Biochemist: The target is a SnoaL-like domain-containing protein from Pelagibacterium, with this sequence: MKTKITLSGECGNSPKNAFAEKVAVAVLTSDAEMLTQTLTGDCVVAFPDGREARGVEAALAAIAELGAAPEALTITHAITHGRVGAVNGTLVRAGKSVGFAFFLDFKNAKADSIAAIRLYRD

The starting design is an 86-residue minibinder: NEKLRPAPDIAQILLVAFQFIPRNRPTRRGRRLRRRIMRDAYAILGDDPVDREILRFFERQFESNGGEFDEDFRRRAIREFRRRFV

Co-folded model of the target and the binder:
């Protein structure tokens, strides 16, 4: 089953906001290829249960453990400032709608790599 | 008086992180989640003293609203921010 993805529609003139949006989608759909190209070698990913994964291999494994890709994924907002980004939205899994948010730490001021991800889910 | 149209980017980052569900529910789990988001916000955004004052402002607004966050609260918090800091 392919996830139905609806983007925010508000990132048009901000490549960094668009990048943050794509990272959130990649995490929630377990896009290992995109994440491998994006996460720094010493990245940290924090999950809703308080667990942390350190390094790309551990992060990808833990992200895959979040479960099957959702039926639908909607990004509501994606905003960035300096080395920090936030993304929110909703996803549908097994017919149930769940809200989520991310904090993202970029490696630098450019939209090319992520040093940390914090995921929040209701 | 002239109002800044958007809140500062750091204020928007915080509001986006708290707005991730349509309705916060006043539960022990929900309160713990919201406290964790605020703690993390201070950790990643709070190095600059001005940014910390903005974080404190929104934390107070959020707490005074019973820990609930909806679109009406979001609008009121931004309006109050502009009134006090513009």
């Amino acid at each position: 089953m392919k996830t139905k993805i609806t983007l925010s529609g508000e990132c048009g003139n901000s490549p960094k906001n668009a990048f943050a949006e794509k990272v959130a989608v990649a995490v929630l759909t377990s896009d290992a290829e995109m994440l491998t190209q994006t996460l720094t070698g010493d990245c940290v990913v924090a999950f809703p249960d308080g667990r942390e994964a350190r390094g790309v291999e551990a992060a990808l494994a833990a992200i895959a453990e979040l479960g099957a890709a959702p039926e639908a994924l909607t990004i509501t907002h994606a905003i960035t400032h300096g080395r920090v980004g936030a993304v929110n939205g909703t996803l549908v899994r097994a017919g149930k709608s769940v809200g989520f948010a991310f904090f993202l730490d970029f490696k630098n001021a450019k939209a090319d790599s992520i040093a940390a991800i914090r995921l929040y889910r209701d | 008086n002239e109002k800044l149209r958007p809140a500062p980017d750091i204020a928007q980052i915080l509001l986006v992180a708290f707005q991730f569900i349509p309705r916060n529910r006043p539960t022990r789990r929900g309160r713990r989640l919201r406290r964790r988001i605020m703690r993390d916000a201070y950790a990643i955004l709070g190095d600059d003293p001005v940014d910390r004052e903005i974080l404190r402002f929104f934390e107070r607004q959020f707490e005074s609203n019973g820990g609930e966050f909806d679109e009406d609260f979001r609008r009121r918090a931004i309006r109050e921010f502009r009134r006090r800091f513009v």

How does it sit?

Structural biologist: Its first two helices and the loop between them lie across the target's strands, around target I79, H81, F103 and Y120. Every structure and binding effect here is computed, not measured. Each step is compared with the parent, the best design so far.

Biochemist: Step one changes the binder's I to P at position 13, I to V at 21, R to D at 36 and I to A at 44. I13 rests against target H81, V84, A86 and F103, I21 grazes D122, R36 hydrogen-bonds to the P48 backbone, and I44 touches F103. What is the predicted impact?

Structural biologist: Strongly negative, with no reliable placement on the target. Proline may distort the first helix, though no single change can be blamed.

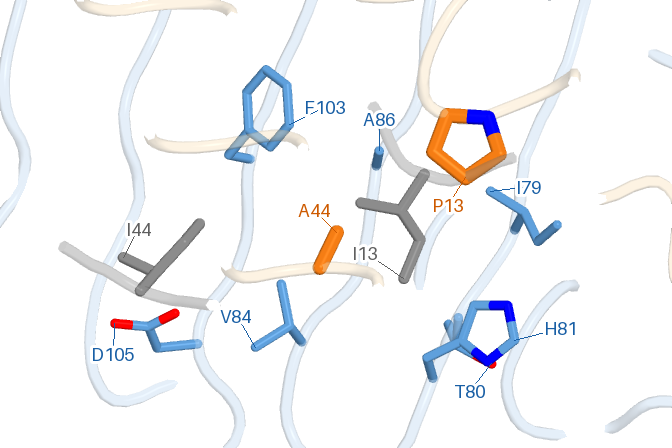
I to P at position 13 and I to A at 44 near target H81, V84 and F103, with old side chains gray, new ones orange and target residues blue. Each close-up shows one of several predicted models, with close polar atoms joined by dashes; the text counts only contacts that most of the models share.

Biochemist: Step two has A to G at position 17, Q to D at 19, R to D at 25 and Y to F at 42. A17 touches target F103, Q19 brushes H77 and N88, R25 forms a salt bridge with D122, and Y42 has no lasting contact. Is this a better binder?

Structural biologist: No, it is predicted to be far poorer, with no dependable pose. Glycine could loosen the helix, and the charge reversal could repel target D122.

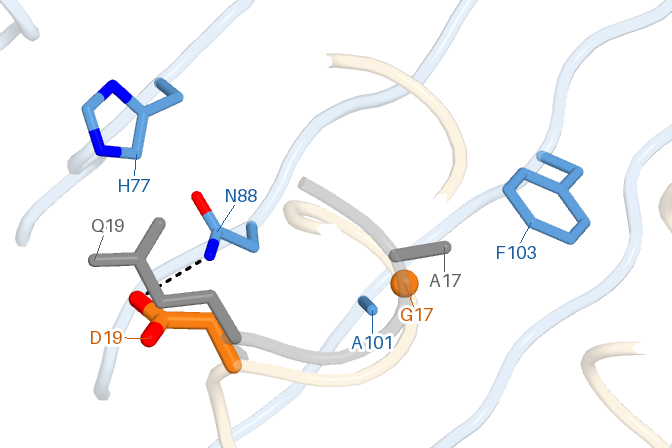
Q to D at position 19 and A to G at 17, with target H77, N88 and F103.

Biochemist: Step three has V to A at position 16, F to Y at 20, I to A at 21 and I to V at 37. V16 nestles among target H77, I79 and A86 to N88. F20 covers G99 to A101, R121 and D122, I21 grazes D122, and I37 meets F103 and Y120. Any binding penalty?

Structural biologist: Yes, a large predicted one, and the docking is uncertain. The smaller side chains probably leave gaps, but the effects cannot be separated.

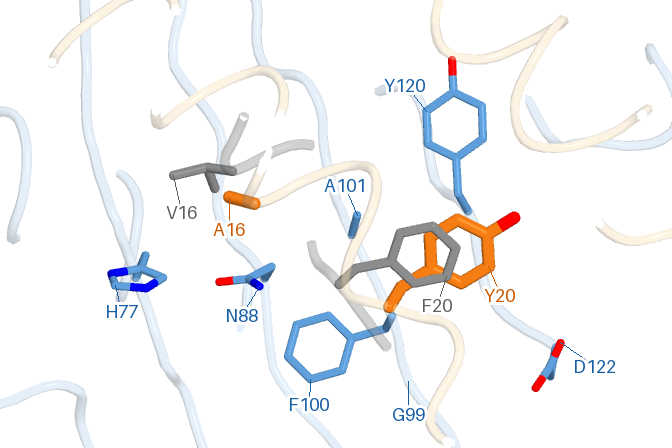
F to Y at position 20 and V to A at 16, with target H77, N88, F100 and Y120.

Biochemist: Step four is I to S at position 44 alone, where the isoleucine touches target F103. How would you characterise the effect?

Structural biologist: Very unfavourable in the prediction, with no convincing complex. This parent may depend on that nonpolar contact.

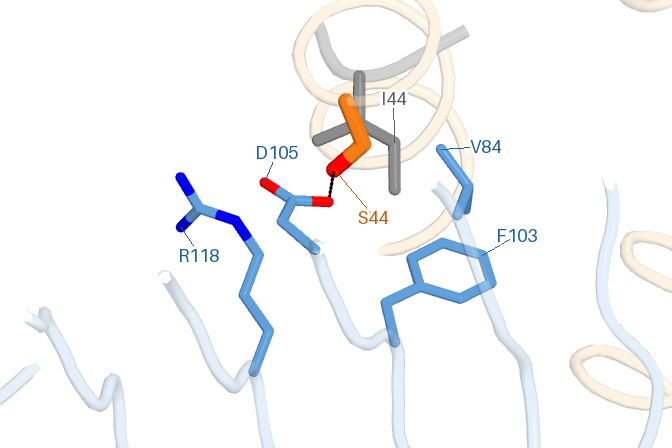
I to S at position 44, with target V84, F103, D105 and R118.

Biochemist: Step five is D to N at position 40. The aspartate lies against target F103, R118 and Y120, hydrogen-bonding to the tyrosine. Would that disrupt binding?

Structural biologist: Yes, severely, in the model, which finds no trustworthy pose. Asparagine keeps the shape but loses the charge, so a carboxylate near target R118 and Y120 seems to matter.

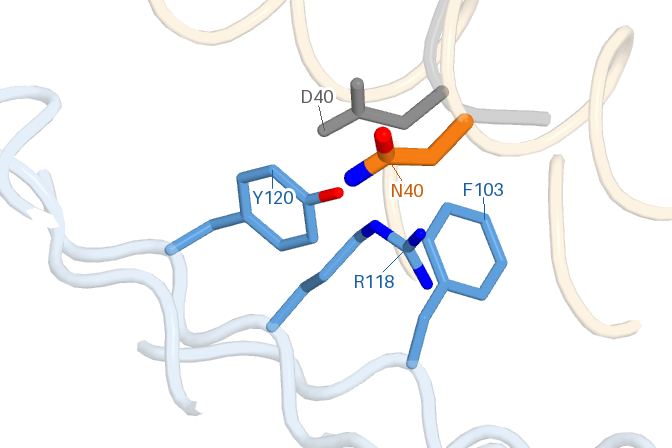
D to N at position 40, with the variant laid onto the earlier design's pose beside target F103, R118 and Y120.

Biochemist: Step six isolates R to D at position 25, the salt-bridge partner of target D122. What impact is expected?

Structural biologist: Sharply negative, with no secure placement. Attraction presumably turns into repulsion, and this change could by itself account for step two.

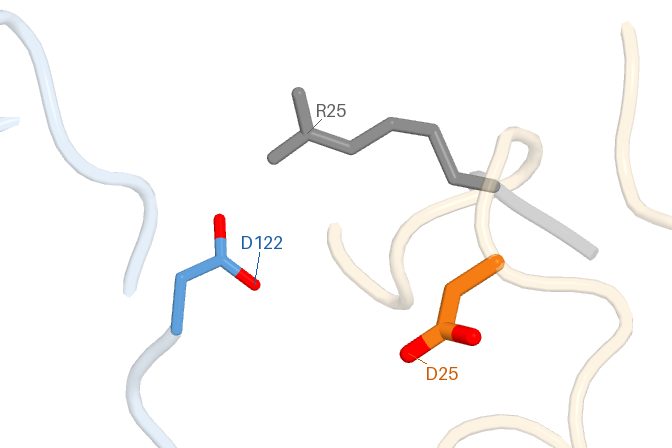
R to D at position 25, with target D122.

Biochemist: Step seven is R to F at position 36. The arginine leans on target P48 and hydrogen-bonds to its backbone. Does this version beat the parent?

Structural biologist: No, predicted binding is far poorer and the pose unresolved. Phenylalanine cannot donate that hydrogen bond, which may be why.

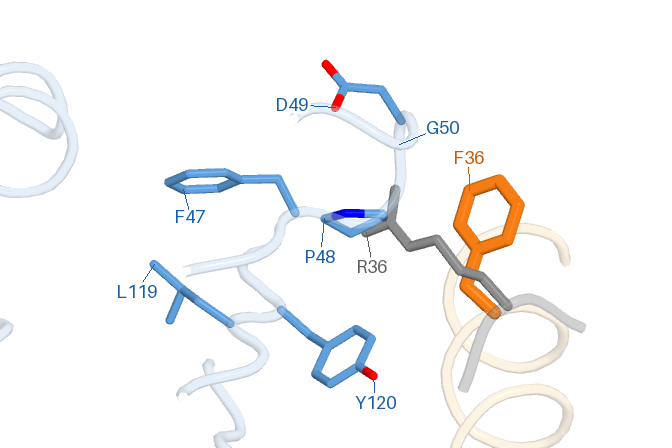
R to F at position 36, with target F47, P48 and Y120.

Biochemist: Step eight has Q to M at position 12, F to D at 20, I to M at 37 and D to T at 40. Q12 touches target I79, F20 covers the G99 to A101 stretch, and I37 and D40 both meet F103 and Y120. Is there a penalty?

Structural biologist: A heavy one is predicted, with no credible docking. Trading an aromatic ring for a charge is one suspect, and losing the carboxylate at 40 is another.

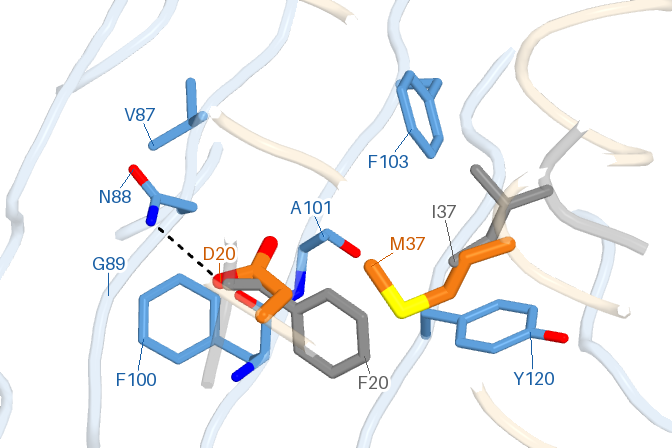
F to D at position 20 and I to M at 37, with target F100, A101, F103 and Y120.

Biochemist: Step nine has V to I at position 16, I to L at 21, I to M at 37 and L to N at 45. V16 sits by target I79 and N88, I21 skims D122, I37 meets F103 and Y120, and L45 touches V84. What is the effect?

Structural biologist: Modelled binding suffers badly, and no pose is well supported. The nonpolar swaps may fit poorly, or asparagine may be too polar for target V84.

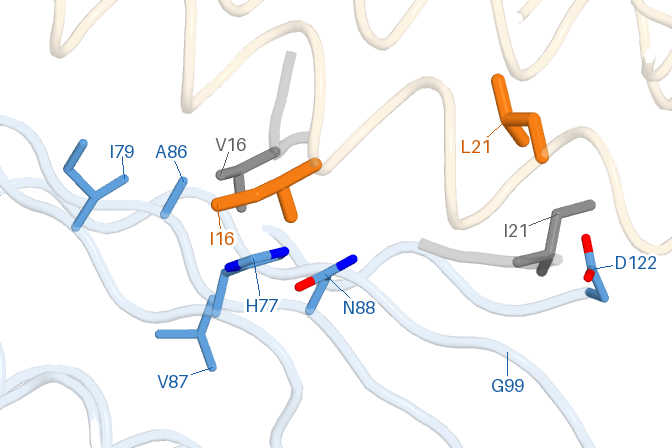
V to I at position 16 and I to L at 21, with target I79, N88 and D122.

Biochemist: Step ten is D to N at position 48, a loop residue with no persistent target contact. Is binding disrupted?

Structural biologist: No, predicted binding is enhanced, and this becomes the parent. N48 makes no lasting contact either, but binder Q19 gains a hydrogen bond to target N88, P22 meets D122, and R36 meets Y120. The effect looks indirect, and the contacts don't reveal its cause.

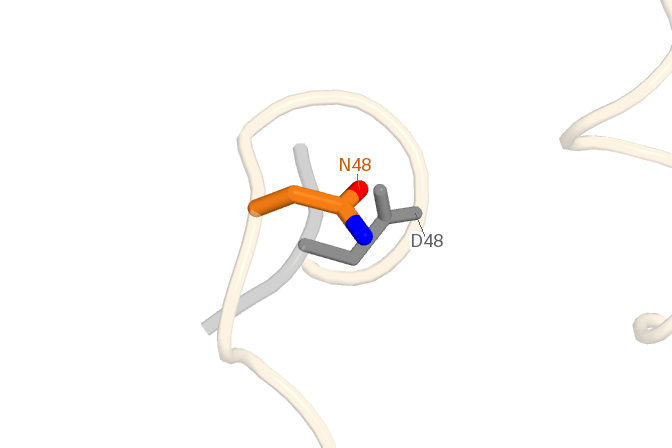
D to N at position 48, with no target residue close enough to be drawn.

Biochemist: Step eleven is N to F at position 24, another loop residue without a regular contact. What is the impact?

Structural biologist: Strongly negative, by the prediction. F24 reaches target Y120 and D122, while binder R25 and R29 gain backbone-mediated hydrogen bonds to D122 and R121, respectively. Binder F20 picks up N88 but loses Y120 and R121, and V16 loses V87. In this parent, the new ring seems to displace more useful contacts.

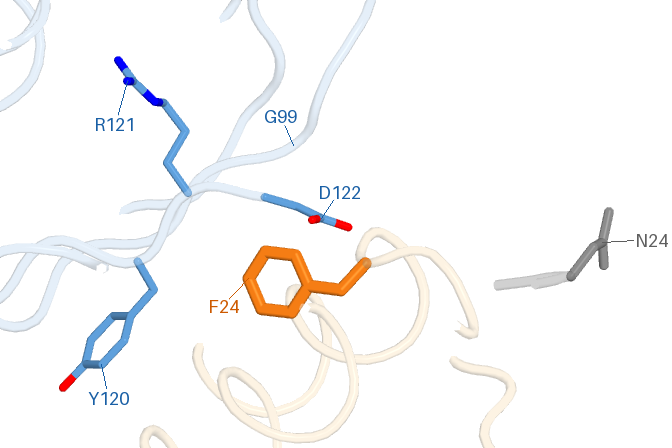
N to F at position 24, with the old binder laid onto the new pose beside target Y120, R121 and D122.

Biochemist: Step twelve is G to I at position 30, in the second helix, where glycine has no stable target contact. Is this a better binder?

Structural biologist: Yes, it is predicted to be, and it becomes the parent. I30 only grazes target D122, but binder D51 gains a hydrogen bond to H81. Replacing flexible glycine may steady the helix.

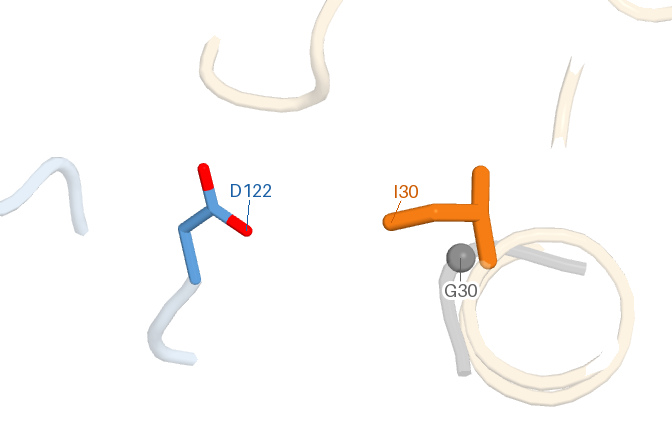
G to I at position 30, with target D122.

Biochemist: Step thirteen has P to A at position 6, N to F at 24, I to S at 44 and Q to R at 61. P6 touches target H81, and I44 now touches V84 and F103. N24 and Q61 have no sustained contact. Any penalty?

Structural biologist: None; the prediction is a gain, and all four are carried forward. S44 keeps target V84 and hydrogen-bonds to D105 and R118. A6 just brushes H81, while F24 and R61 make no lasting contact. The changes at 24 and 44 each hurt alone in earlier parents, so their effects apparently depend on context. The serine's bonds may help, but none of the four can take the credit.

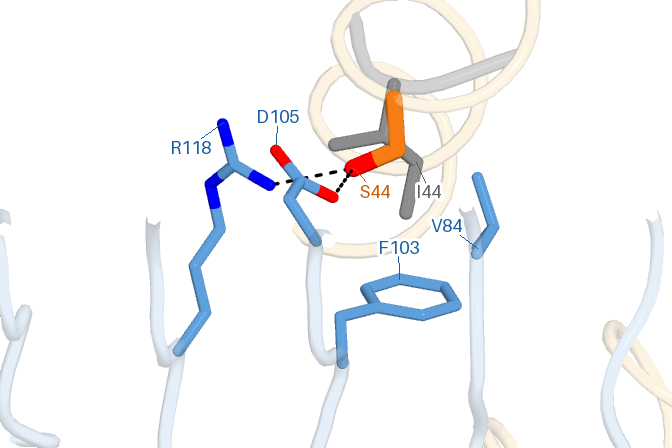
I to S at position 44, with target V84, F103, D105 and R118.

Biochemist: Step fourteen is D to S at position 51, in the third helix. The aspartate touches target H81 and hydrogen-bonds to it. How would you characterise that?

Structural biologist: Highly unfavourable for computed binding, with no reliable pose. Serine is shorter and uncharged, so it probably cannot hold the histidine.

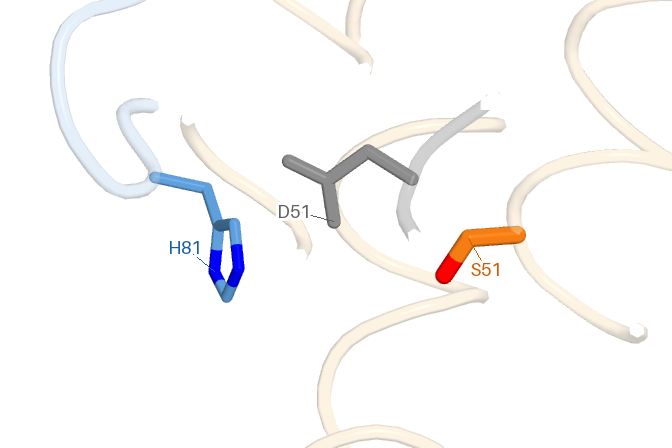
D to S at position 51, with target H81.

Biochemist: Step fifteen has D to W at position 9, F to W at 20, S to K at 44 and L to W at 45. D9 touches target H81, F20 spans G99 to A101 and Y120 to D122, S44 bonds to D105 and R118, and L45 meets V84. Would these disrupt binding?

Structural biologist: Yes, drastically, in the prediction, and the placement is uncertain. Every replacement is bigger, so crowding is plausible, and lysine might also repel target R118.

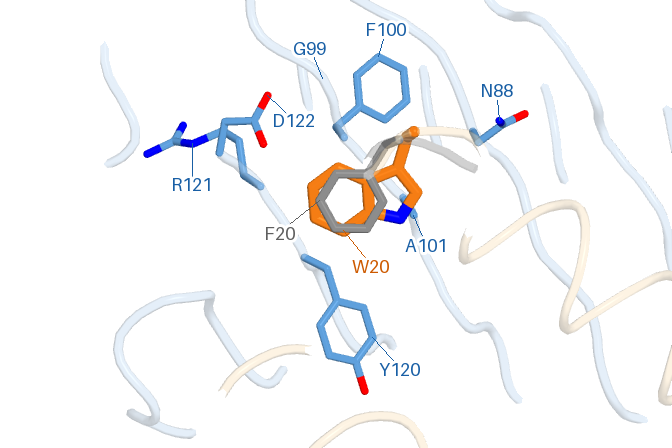
F to W at position 20, with target F100, A101, Y120 and D122.

Biochemist: Step sixteen is Q to R at position 19. The glutamine now hydrogen-bonds to target H77 and N88. What is the impact?

Structural biologist: Negative, most likely, though the predicted loss is milder than the others. R19 only skims those residues, and a new hydrogen bond from binder D9 to target H81 does not compensate. Glutamine's shorter, neutral side chain seems to fit better.

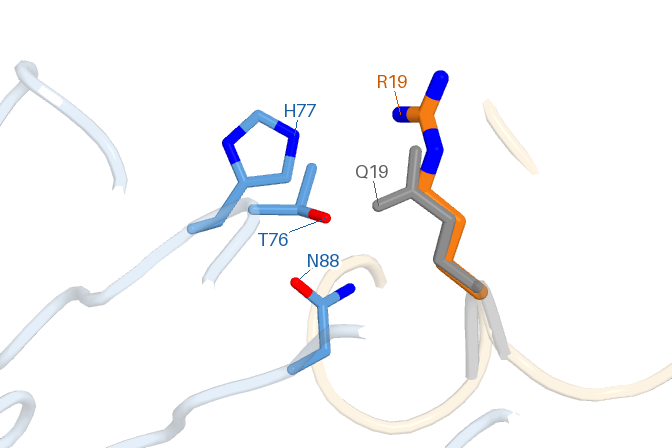
Q to R at position 19, with target T76, H77 and N88.

Biochemist: Which design is best overall?

Structural biologist: The one from step thirteen, which also inherits N48 and I30. It is predicted to bind far better than the start, with a confidently modelled interface: NEKLRAAPDIAQILLVAFQFIPRFRPTRRIRRLRRRIMRDAYASLGDNPVDREILRFFERRFESNGGEFDEDFRRRAIREFRRRFV

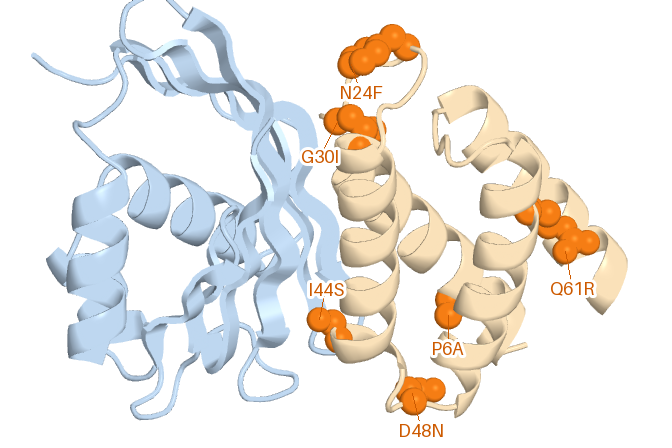
The whole final complex, with the target pale blue, the binder pale orange and side chains that differ from the start as orange spheres.

Biochemist: So what does this target want from a binder?

Structural biologist: The predictions favour a nonpolar core across its strands. Binder I13 and V16 cover target I79 and A86, A17, I37 and A41 meet F103, L45 meets V84, and the F20 ring lies between the G99 and Y120 stretches. That advice rests on contacts and combined changes, since none of these positions is varied alone.

Single changes support the polar partners: aspartate at 40 for target Y120 and R118, aspartate at 51 for H81, glutamine at 19 for H77 and N88, and arginine at 36 for the P48 backbone. Away from the core, the predictions prefer asparagine at 48 and isoleucine at 30.

They argue against stripping those polar groups, and against aspartate at 25, although its original salt bridge is absent from the final interface. Proline in the first helix and large size changes in the core look risky. Serine at 44 and phenylalanine at 24 appear acceptable only in a suitable background.